# Editing an antibody against a Faecalicoccus pleomorphus protein

The starting design is an antibody Fv, and its target is an immunoglobulin-like domain-containing protein from Faecalicoccus pleomorphus.

Target sequence: MEVINASPIMNAEDKTLTVGDTFDTMEGVSATDKEDGDLTDTIQITENTGDISKVGKYTVVYEVKDSDGIRVVQMIFVIVEEKQTDADDVAKPEDDL

Starting design: VH: QVQLVQSGAEVKKPGSSVKVSCKASGGSSSSNLFSWVRQAPGQGLEWMGWINTVSDKTNYAQKFQGRVIITADESSNTAYMELNSLKSEDTAVYYCAKPAPPPDGGFGDAADYRLDIWGQGTMVTVSS VL: DIVLTQTPLSLPVSLGDQASISCRSSQSLVYSGGNTGLHWYLQKPGQSPKLLIYKVSNRASGVPDRFSGSGSGTDFTLKISRVEAEDLGVYFCSQITRSFRYTFGAGTKLELK

Predicted structure:
Amino acid sequence: MEVINASPIMNAEDKTLTVGDTFDTMEGVSATDKEDGDLTDTIQITENTGDISKVGKYTVVYEVKDSDGIRVVQMIFVIVEEKQTDADDVAKPEDDL
Amino acid sequence: QVQLVQSGAEVKKPGSSVKVSCKASGGSSSSNLFSWVRQAPGQGLEWMGWINTVSDKTNYAQKFQGRVIITADESSNTAYMELNSLKSEDTAVYYCAKPAPPPDGGFGDAADYRLDIWGQGTMVTVSS
Amino acid sequence: DIVLTQTPLSLPVSLGDQASISCRSSQSLVYSGGNTGLHWYLQKPGQSPKLLIYKVSNRASGVPDRFSGSGSGTDFTLKISRVEAEDLGVYFCSQITRSFRYTFGAGTKLELK
């Protein structure tokens, strides 16, 4: 039996979405701890101001604590874009005016 | 608020296809997702799949993969469910349903896609 | 797929009775961030399903306070403190996976004795 008081490890990555996508803030988000095992279900979202219906760059902040109270915080960016058109093969994206 | 109105009842022979429509109307915004759920007589609810009308992405229940085609016409705010190779076991009421708009102040999770708005249902009868 | 098991499948009552309906999931429905994706629907005779309770315990708009939901993890309960005639019908629990796939319980028919 090994007793190690290690911090949790959290995995969360930036996201790029299209306006109106189905989206779960926990997609691709996980946390583990050597002593406590899988902590993913205990992750709390402490900042979440985005809007899937609106183009923008938003943040989501995740926090997890292990059984010893050691806390890990991670922020990601969520970019919501317009759907791109079929002309994107050789052309730069264009904004509507 | 948002209302879902479906096409009328249909009687079909085995081996044929049916295409049911669902039109969303009303002034307020709603989720882009249209879901299809069926209910055989005296039985429970069975999710068939959904479409996102903006992205045209679809998701089908495994049972219906290969037989169901869900499409949409964004300009008319209408979704369609086509079920092919009909059998008598496909006799059911077919509902369309939508999540309510997400709340202000954040991204959601899958629990926010609960089906809040339901159409009136379309009876499809498959008989010889 | 997540299986939802409802008990009982039929619940005979008299008006004014308290009623209790159970939903058990094959997997935990707890989402991170504190949400639990367990919802309840009521289908009255001849009508479409109607959302009743969302995220375990939140009443949908217009749902009377005699309805309450509770539970956590895999075990959930819907209670009606005093059954009225308008409450008769079939109750379904429901869940949505993080990949946006839906399942329903088989339903519980609340009916007069």
């Amino acid at each position: 039996m090994e007793v190690i008081n290690a911090s949790p490890i959290m995995n969360a990555e930036d996201k790029t979405l299209t306006v109106g996508d189905t989206f779960d803030t926990m997609e691709g988000v996980s946390a583990t701890d050597k002593e406590d095992g899988d902590l993913t279900d205990t992750i709390q979202i402490t900042e979440n101001t985005g809007d899937i219906s609106k183009v923008g760059k938003y943040t989501v902040v995740y926090e997890v604590k292990d059984s010893d109270g050691i806390r890990v915080v991670q922020m990601i960016f969520v970019i919501v874009e317009e759907k791109q058109t079929d002309a994107d093969d050789v052309a730069k994206p264009e904004d509507d005016l | 608020q948002v209302q879902l109105v479906q096409s009328g009842a249909e009687v079909k022979k085995p081996g044929s296809s049916v295409k049911v429509s669902c039109k969303a109307s009303g002034g307020s915004s709603s989720s882009n997702l249209f879901s299809w759920v069926r209910q055989a007589p005296g039985q429970g609810l069975e999710w068939m799949g959904w479409i996102n009308t903006v992205s045209d992405k679809t998701n089908y229940a495994q049972k219906f993969q290969g037989r169901v085609i869900i499409t949409a016409d964004e300009s008319s705010n209408t979704a369609y469910m086509e079920l092919n190779s009909l059998k008598s076991e496909d006799t059911a009421v077919y509902y369309c349903a939508k999540p309510a708009p997400p709340p202000d102040g954040g991204f959601g999770d899958a629990a926010d896609y609960r089906l809040d708005i339901w159409g009136q249902g379309t009876m499809v009868t498959v008989s010889s | 797929d997540i299986v939802l098991t409802q008990t009982p499948l039929s619940l005979p009552v008299s008006l004014g009775d308290q009623a209790s309906i159970s939903c058990r999931s094959s997997q935990s429905l707890v989402y991170s961030g504190g949400n639990t994706g367990l919802h309840w629907y009521l289908q009255k005779p001849g009508q479409s399903p109607k959302l009743l309770i969302y995220k375990v315990s939140n009443r949908a708009s217009g749902v009377p306070d005699r309805f309450s939901g509770s539970g956590s993890g895999t075990d959930f309960t819907l209670k009606i403190s005093r059954v009225e005639a308008e409450d008769l019908g079939v109750y379904f629990c429901s869940q949505i996976t993080r990949s946006f796939r839906y399942t329903f319980g088989a339903g519980t028919k609340l009916e007069l004795k």

All structures and binding effects here are model predictions, not experimental findings. Numbering runs sequentially along each chain. Binder residues are marked heavy-chain or light-chain, and unmarked residues belong to the target.

The binder sits mostly on target loops. Heavy-chain CDR-H2 meets G20, T22 and K83, CDR-H3 reaches between F23 and I52, and the light chain covers the area around D24 and M26. Each trial edits the best design so far, called the parent.

## Heavy-chain G106R

Q: Heavy-chain G106, in CDR-H3, forms a backbone hydrogen bond with G50. Does G106R leave binding affinity intact?

A: Predicted affinity actually increases, and the edit is carried forward. Arginine keeps the bond and packs against N48, probably adding contact that glycine cannot supply.

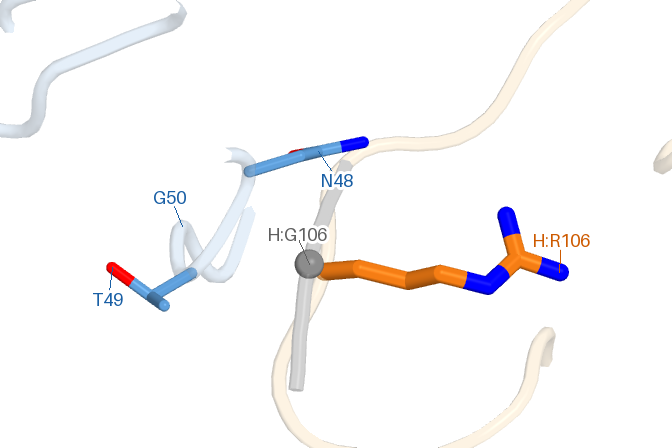
Heavy-chain G106R near N48, T49 and G50, with the old side chain gray, the new one orange and target residues blue. Only one of the repeated predictions is pictured each time, with dashes for its possible hydrogen bonds; a bond that most other predictions lack is treated as absent in the text.

## Heavy-chain N52E and light-chain F100Y

Q: Heavy-chain N52, in CDR-H2, hydrogen-bonds to the G20 backbone. Light-chain F100, in CDR-L3, rests on T22, F23 and D24. Would N52E with F100Y be worth keeping?

A: No, predicted binding declines sharply. Glutamate loses the bond and brings negative charge close to D21, while tyrosine loses F23. Heavy-chain A110 and light-chain R98 also let go of D24. Charge repulsion is plausible, but neither edit is isolated.

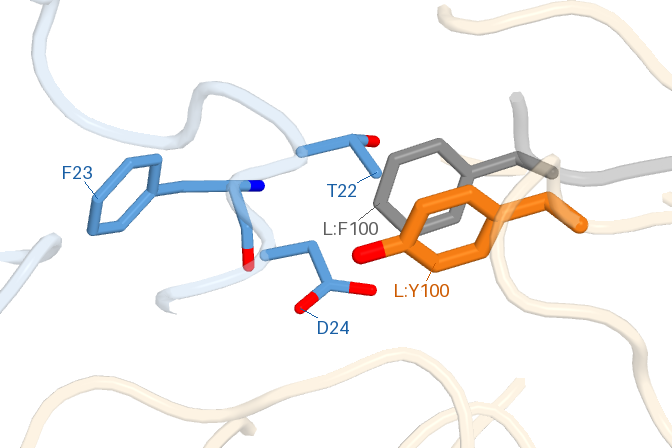
Light-chain F100Y beside T22, F23 and D24.

## Heavy-chain V54I and G108L

Q: Heavy-chain V54, in CDR-H2, packs against K83 and hydrogen-bonds to it through the backbone. Heavy-chain G108, in CDR-H3, shares a backbone bond with T25. How do V54I and G108L affect affinity?

A: Predicted affinity decreases, so the parent stays. Both bonds survive, but isoleucine loses the K83 packing and leucine adds none. Either larger side chain may fit poorly.

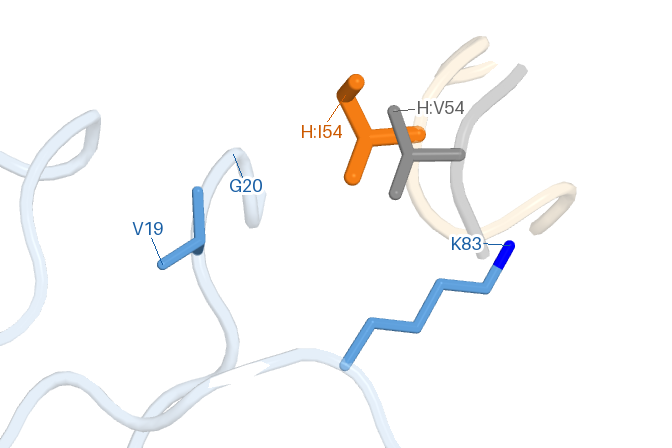
Heavy-chain V54I near V19, G20 and K83.

## Heavy-chain G108P

Q: Heavy-chain G108 touches T25 through its backbone bond. Does G108P leave affinity intact?

A: Computed affinity in fact rises, and proline joins the parent. It retains the bond and packs on F23 and I52, while heavy-chain N52 gains a hydrogen bond to T22. The compact ring probably suits this hydrophobic spot, which leucine did not engage, and may stiffen the loop.

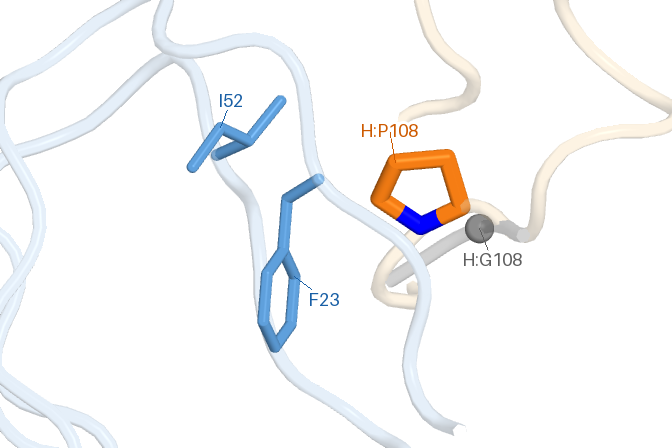
Heavy-chain G108P with F23 and I52.

## Heavy-chain R106M

Q: Heavy-chain R106 lies against N48 and keeps the backbone bond with G50. If R106M were adopted, would it be worth keeping?

A: No, modelled binding declines. Methionine makes the same contacts, so they do not explain the drop. Arginine's positive charge may suit this acidic target better than uncharged methionine or glycine.

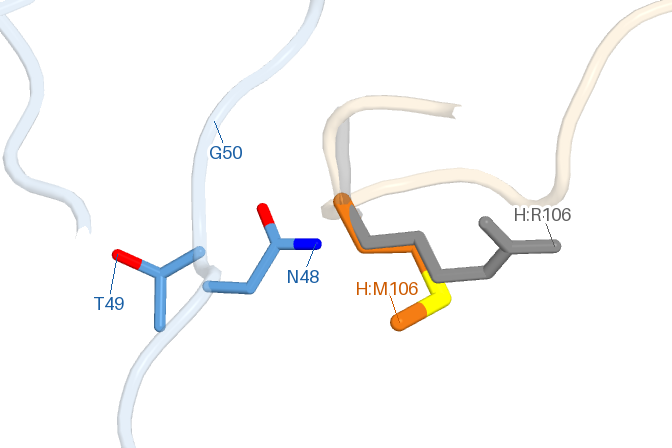
Heavy-chain R106M near N48, T49 and G50.

## Heavy-chain F107K and light-chain S32R

Q: Heavy-chain F107, in CDR-H3, nestles among F23, G50, D51, I52 and the strand residues Y58, V60, V78 and V80. Light-chain S32, in CDR-L1, touches M26. What do F107K and S32R do to affinity?

A: Predicted affinity falls steeply, and both are discarded. The variant cannot be placed reliably on the target, so its contacts are unknown. Putting charged lysine into a largely hydrophobic pocket is a likely cause, though this trial cannot separate the edits.

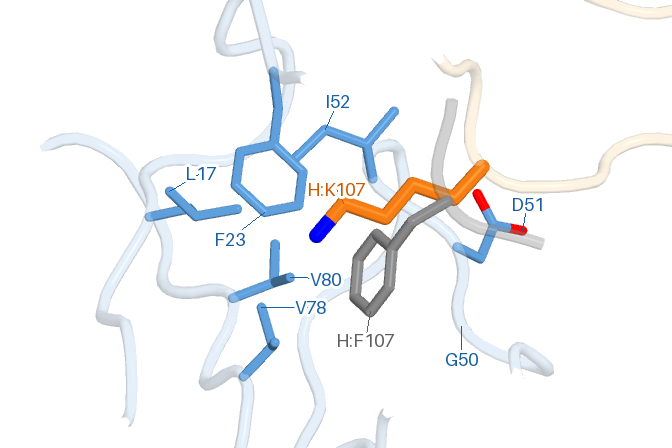
Heavy-chain F107K, laid onto the parent's pose, among L17, F23, I52, V78 and V80.

## Heavy-chain D109A and light-chain S32N

Q: Heavy-chain D109, in CDR-H3, only grazes F23, D24 and T25, and light-chain S32 rests on M26. Do D109A and S32N leave affinity intact?

A: Yes, predicted affinity is about the same, and the parent stays. Alanine remains peripheral and asparagine still meets M26, suggesting that neither position demands its original side chain.

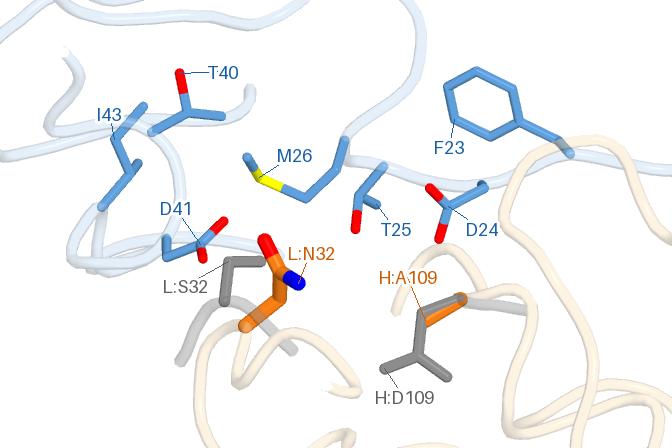
Light-chain S32N and heavy-chain D109A near F23, D24, T25, M26 and I43.

## Light-chain F100A

Q: Light-chain F100 covers T22, F23 and D24. Would F100A be worth adopting?

A: No, binding is predicted to weaken. Alanine makes no lasting contact with the target, probably because it is too short to reach the loop that the aromatic ring covers.

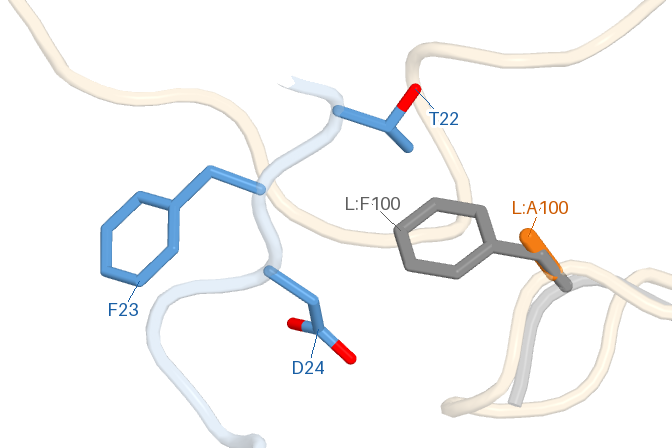
Light-chain F100A opposite T22, F23 and D24.

## Heavy-chain L33D and D109S

Q: Heavy-chain L33, in CDR-H1, scarcely reaches T22, and heavy-chain D109 skims F23, D24 and T25. How do L33D and D109S affect affinity?

A: Predicted affinity increases, and both enter the parent. Aspartate packs against T22 and hydrogen-bonds to it, while serine stays marginal. Heavy-chain W50, N52 and V54 gain packing on T22, D21 and T18, respectively. A short polar partner for the threonine hydroxyl may help, but the gain belongs to the pair.

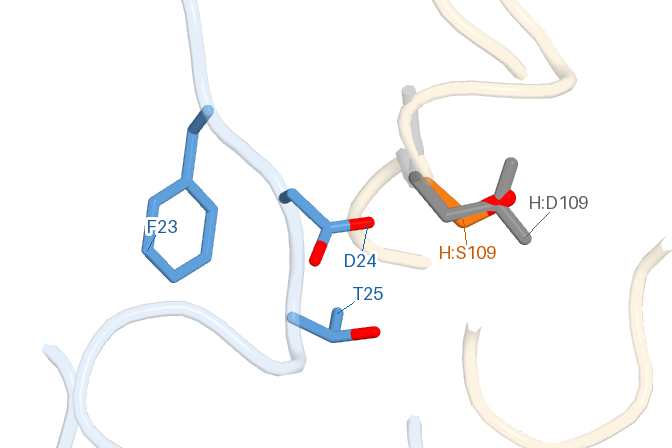
Heavy-chain D109S near F23, D24 and T25.

## Heavy-chain F107M and light-chain F100Y

Q: Heavy-chain F107 fills its pocket, now touching T25 too, and light-chain F100 lies across T22, F23 and D24. Do F107M and F100Y leave affinity intact?

A: No, computed affinity drops, and neither is kept. Methionine stays in the pocket but loses T25, V60 and V80. Tyrosine keeps its packing and adds hydrogen bonds to E27 and the D24 backbone. Elsewhere, heavy-chain A110 gains packing on D24 and heavy-chain V54 loses it on K83. Poorer pocket filling may outweigh the new bonds, though the edits are not separated.

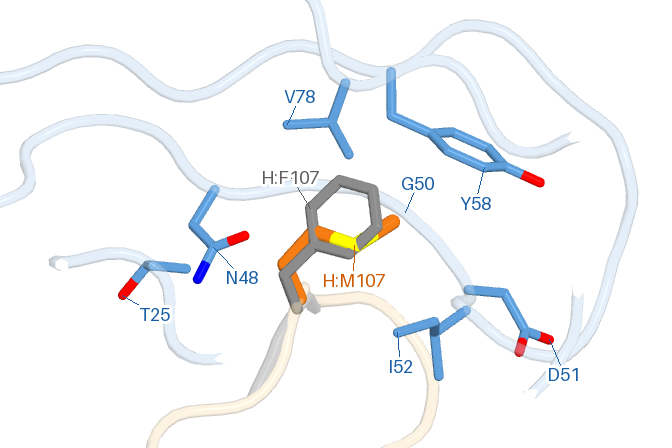
Heavy-chain F107M among T25, G50, I52, Y58 and V78.

## Heavy-chain G105N and F107H

Q: Heavy-chain G105, in CDR-H3, brushes N48, T49 and G50, while heavy-chain F107 occupies the pocket. Would G105N with F107H be worth keeping?

A: No, predicted binding declines greatly. The binder shifts, leaving histidine just grazing T25 and N48, and asparagine grazing G50, D51 and I52. CDR-H2 loses packing on T18, D21 and K83. Histidine may be too polar for the pocket, although asparagine could also disturb the loop.

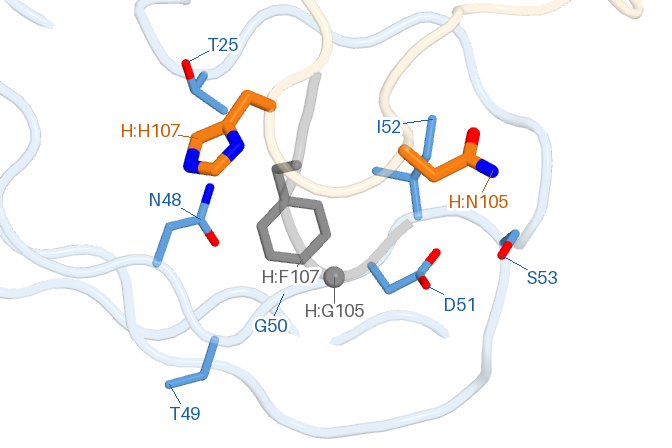
Heavy-chain F107H and G105N near T25, N48, G50, D51 and I52.

## Heavy-chain D33Y

Q: Heavy-chain D33 packs on T22 and hydrogen-bonds to it. What is the effect of D33Y on affinity?

A: Modelled affinity decreases sharply, and aspartate stays. Tyrosine hardly contacts T22, and the packing gained by heavy-chain W50, N52 and V54 disappears. The site seems to prefer a short hydrogen-bond acceptor, since neither leucine nor tyrosine engages it well.

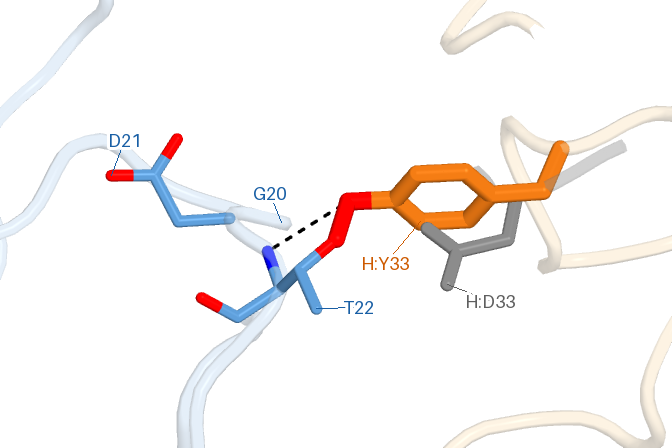
Heavy-chain D33Y near G20, D21 and T22.

## Light-chain S32R

Q: Light-chain S32 now makes only faint contact with M26. Does S32R on its own leave affinity intact?

A: Yes, predicted affinity is essentially unchanged, and the parent stays. Arginine merely brushes M26, D41 and I43, as expected at a tolerant edge. This points to heavy-chain F107K as the cause of the earlier paired loss, although the parent has since changed.

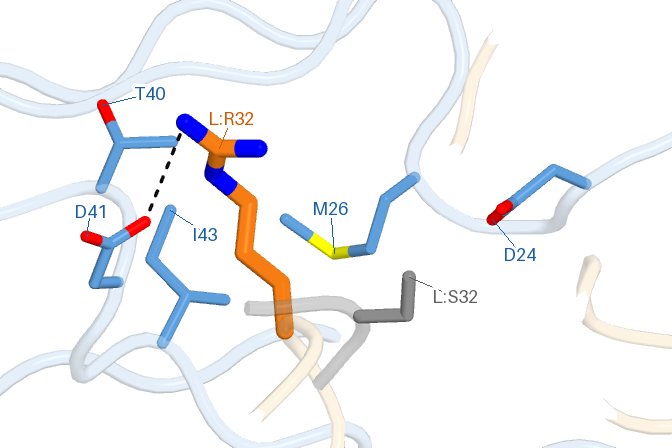
Light-chain S32R near D24, M26, T40, D41 and I43.

## Heavy-chain P108I

Q: Heavy-chain P108 packs on F23 and I52 and shares a backbone bond with T25. Would P108I be worth adopting?

A: No, predicted binding is much weaker. Isoleucine keeps the bond but loses the packing. Heavy-chain A110 gains contact with D24, while CDR-H2 loses contacts with T18 and D21. Together with the leucine variant, this suggests that proline's shape matters more than hydrophobicity alone.

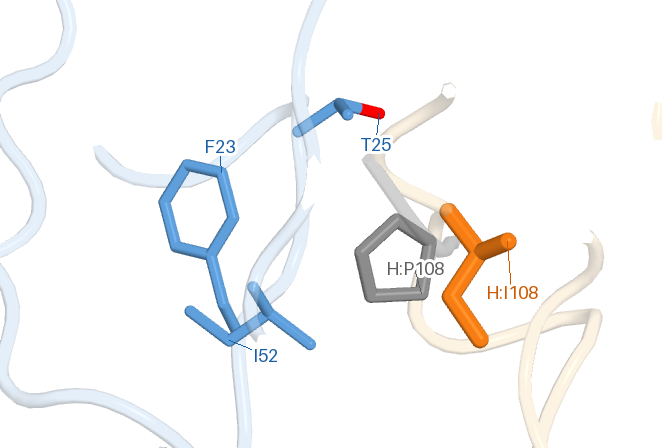
Heavy-chain P108I near F23, T25 and I52.

## Heavy-chain G105A

Q: Heavy-chain G105 lightly touches N48, T49 and G50. How does G105A affect affinity?

A: There is no discernible effect on predicted affinity, so glycine stays. Alanine makes the same faint contacts. CDR-H2 again loses contacts with T18 and D21, so these alone probably do not explain the earlier drops.

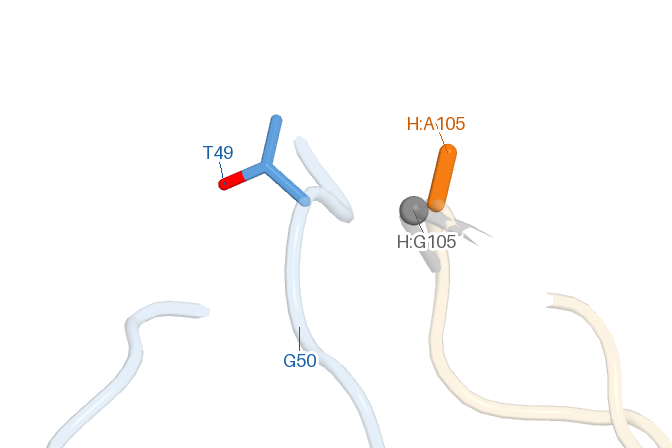
Heavy-chain G105A beside T49 and G50.

## The final design

The best design carries heavy-chain L33D, G106R, G108P and D109S. It is predicted to bind far better than the start, with a confidently modelled interface.

Final sequence: VH: QVQLVQSGAEVKKPGSSVKVSCKASGGSSSSNDFSWVRQAPGQGLEWMGWINTVSDKTNYAQKFQGRVIITADESSNTAYMELNSLKSEDTAVYYCAKPAPPPDGRFPSAADYRLDIWGQGTMVTVSS VL: DIVLTQTPLSLPVSLGDQASISCRSSQSLVYSGGNTGLHWYLQKPGQSPKLLIYKVSNRASGVPDRFSGSGSGTDFTLKISRVEAEDLGVYFCSQITRSFRYTFGAGTKLELK

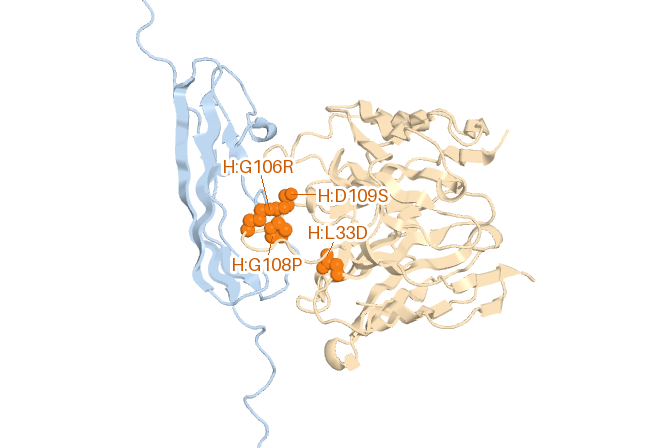
The whole final complex, with the target pale blue, the binder pale orange and side chains that differ from the start as orange spheres.

## What this target wants

The predictions favor a CDR-H3 anchored by phenylalanine at heavy-chain 107, in the hydrophobic pocket lined by F23, I52, Y58, V60, V78 and V80. Beside it, they favor arginine at heavy-chain 106 against N48 and proline at heavy-chain 108 against F23 and I52, with backbone bonds to G50 and T25.

Around T22, they favor a short acceptor such as aspartate at heavy-chain 33 and an aromatic ring at light-chain 100. Light-chain 32 and heavy-chain 109 appear tolerant, and heavy-chain 105 accepts alanine.

The predictions argue against bulky side chains at heavy-chain 33 or 108, methionine at heavy-chain 106 and alanine at light-chain 100. On the less certain evidence of paired edits, they also disfavor negative charge at heavy-chain 52 beside D21, and charged, polar or slimmer replacements for heavy-chain F107.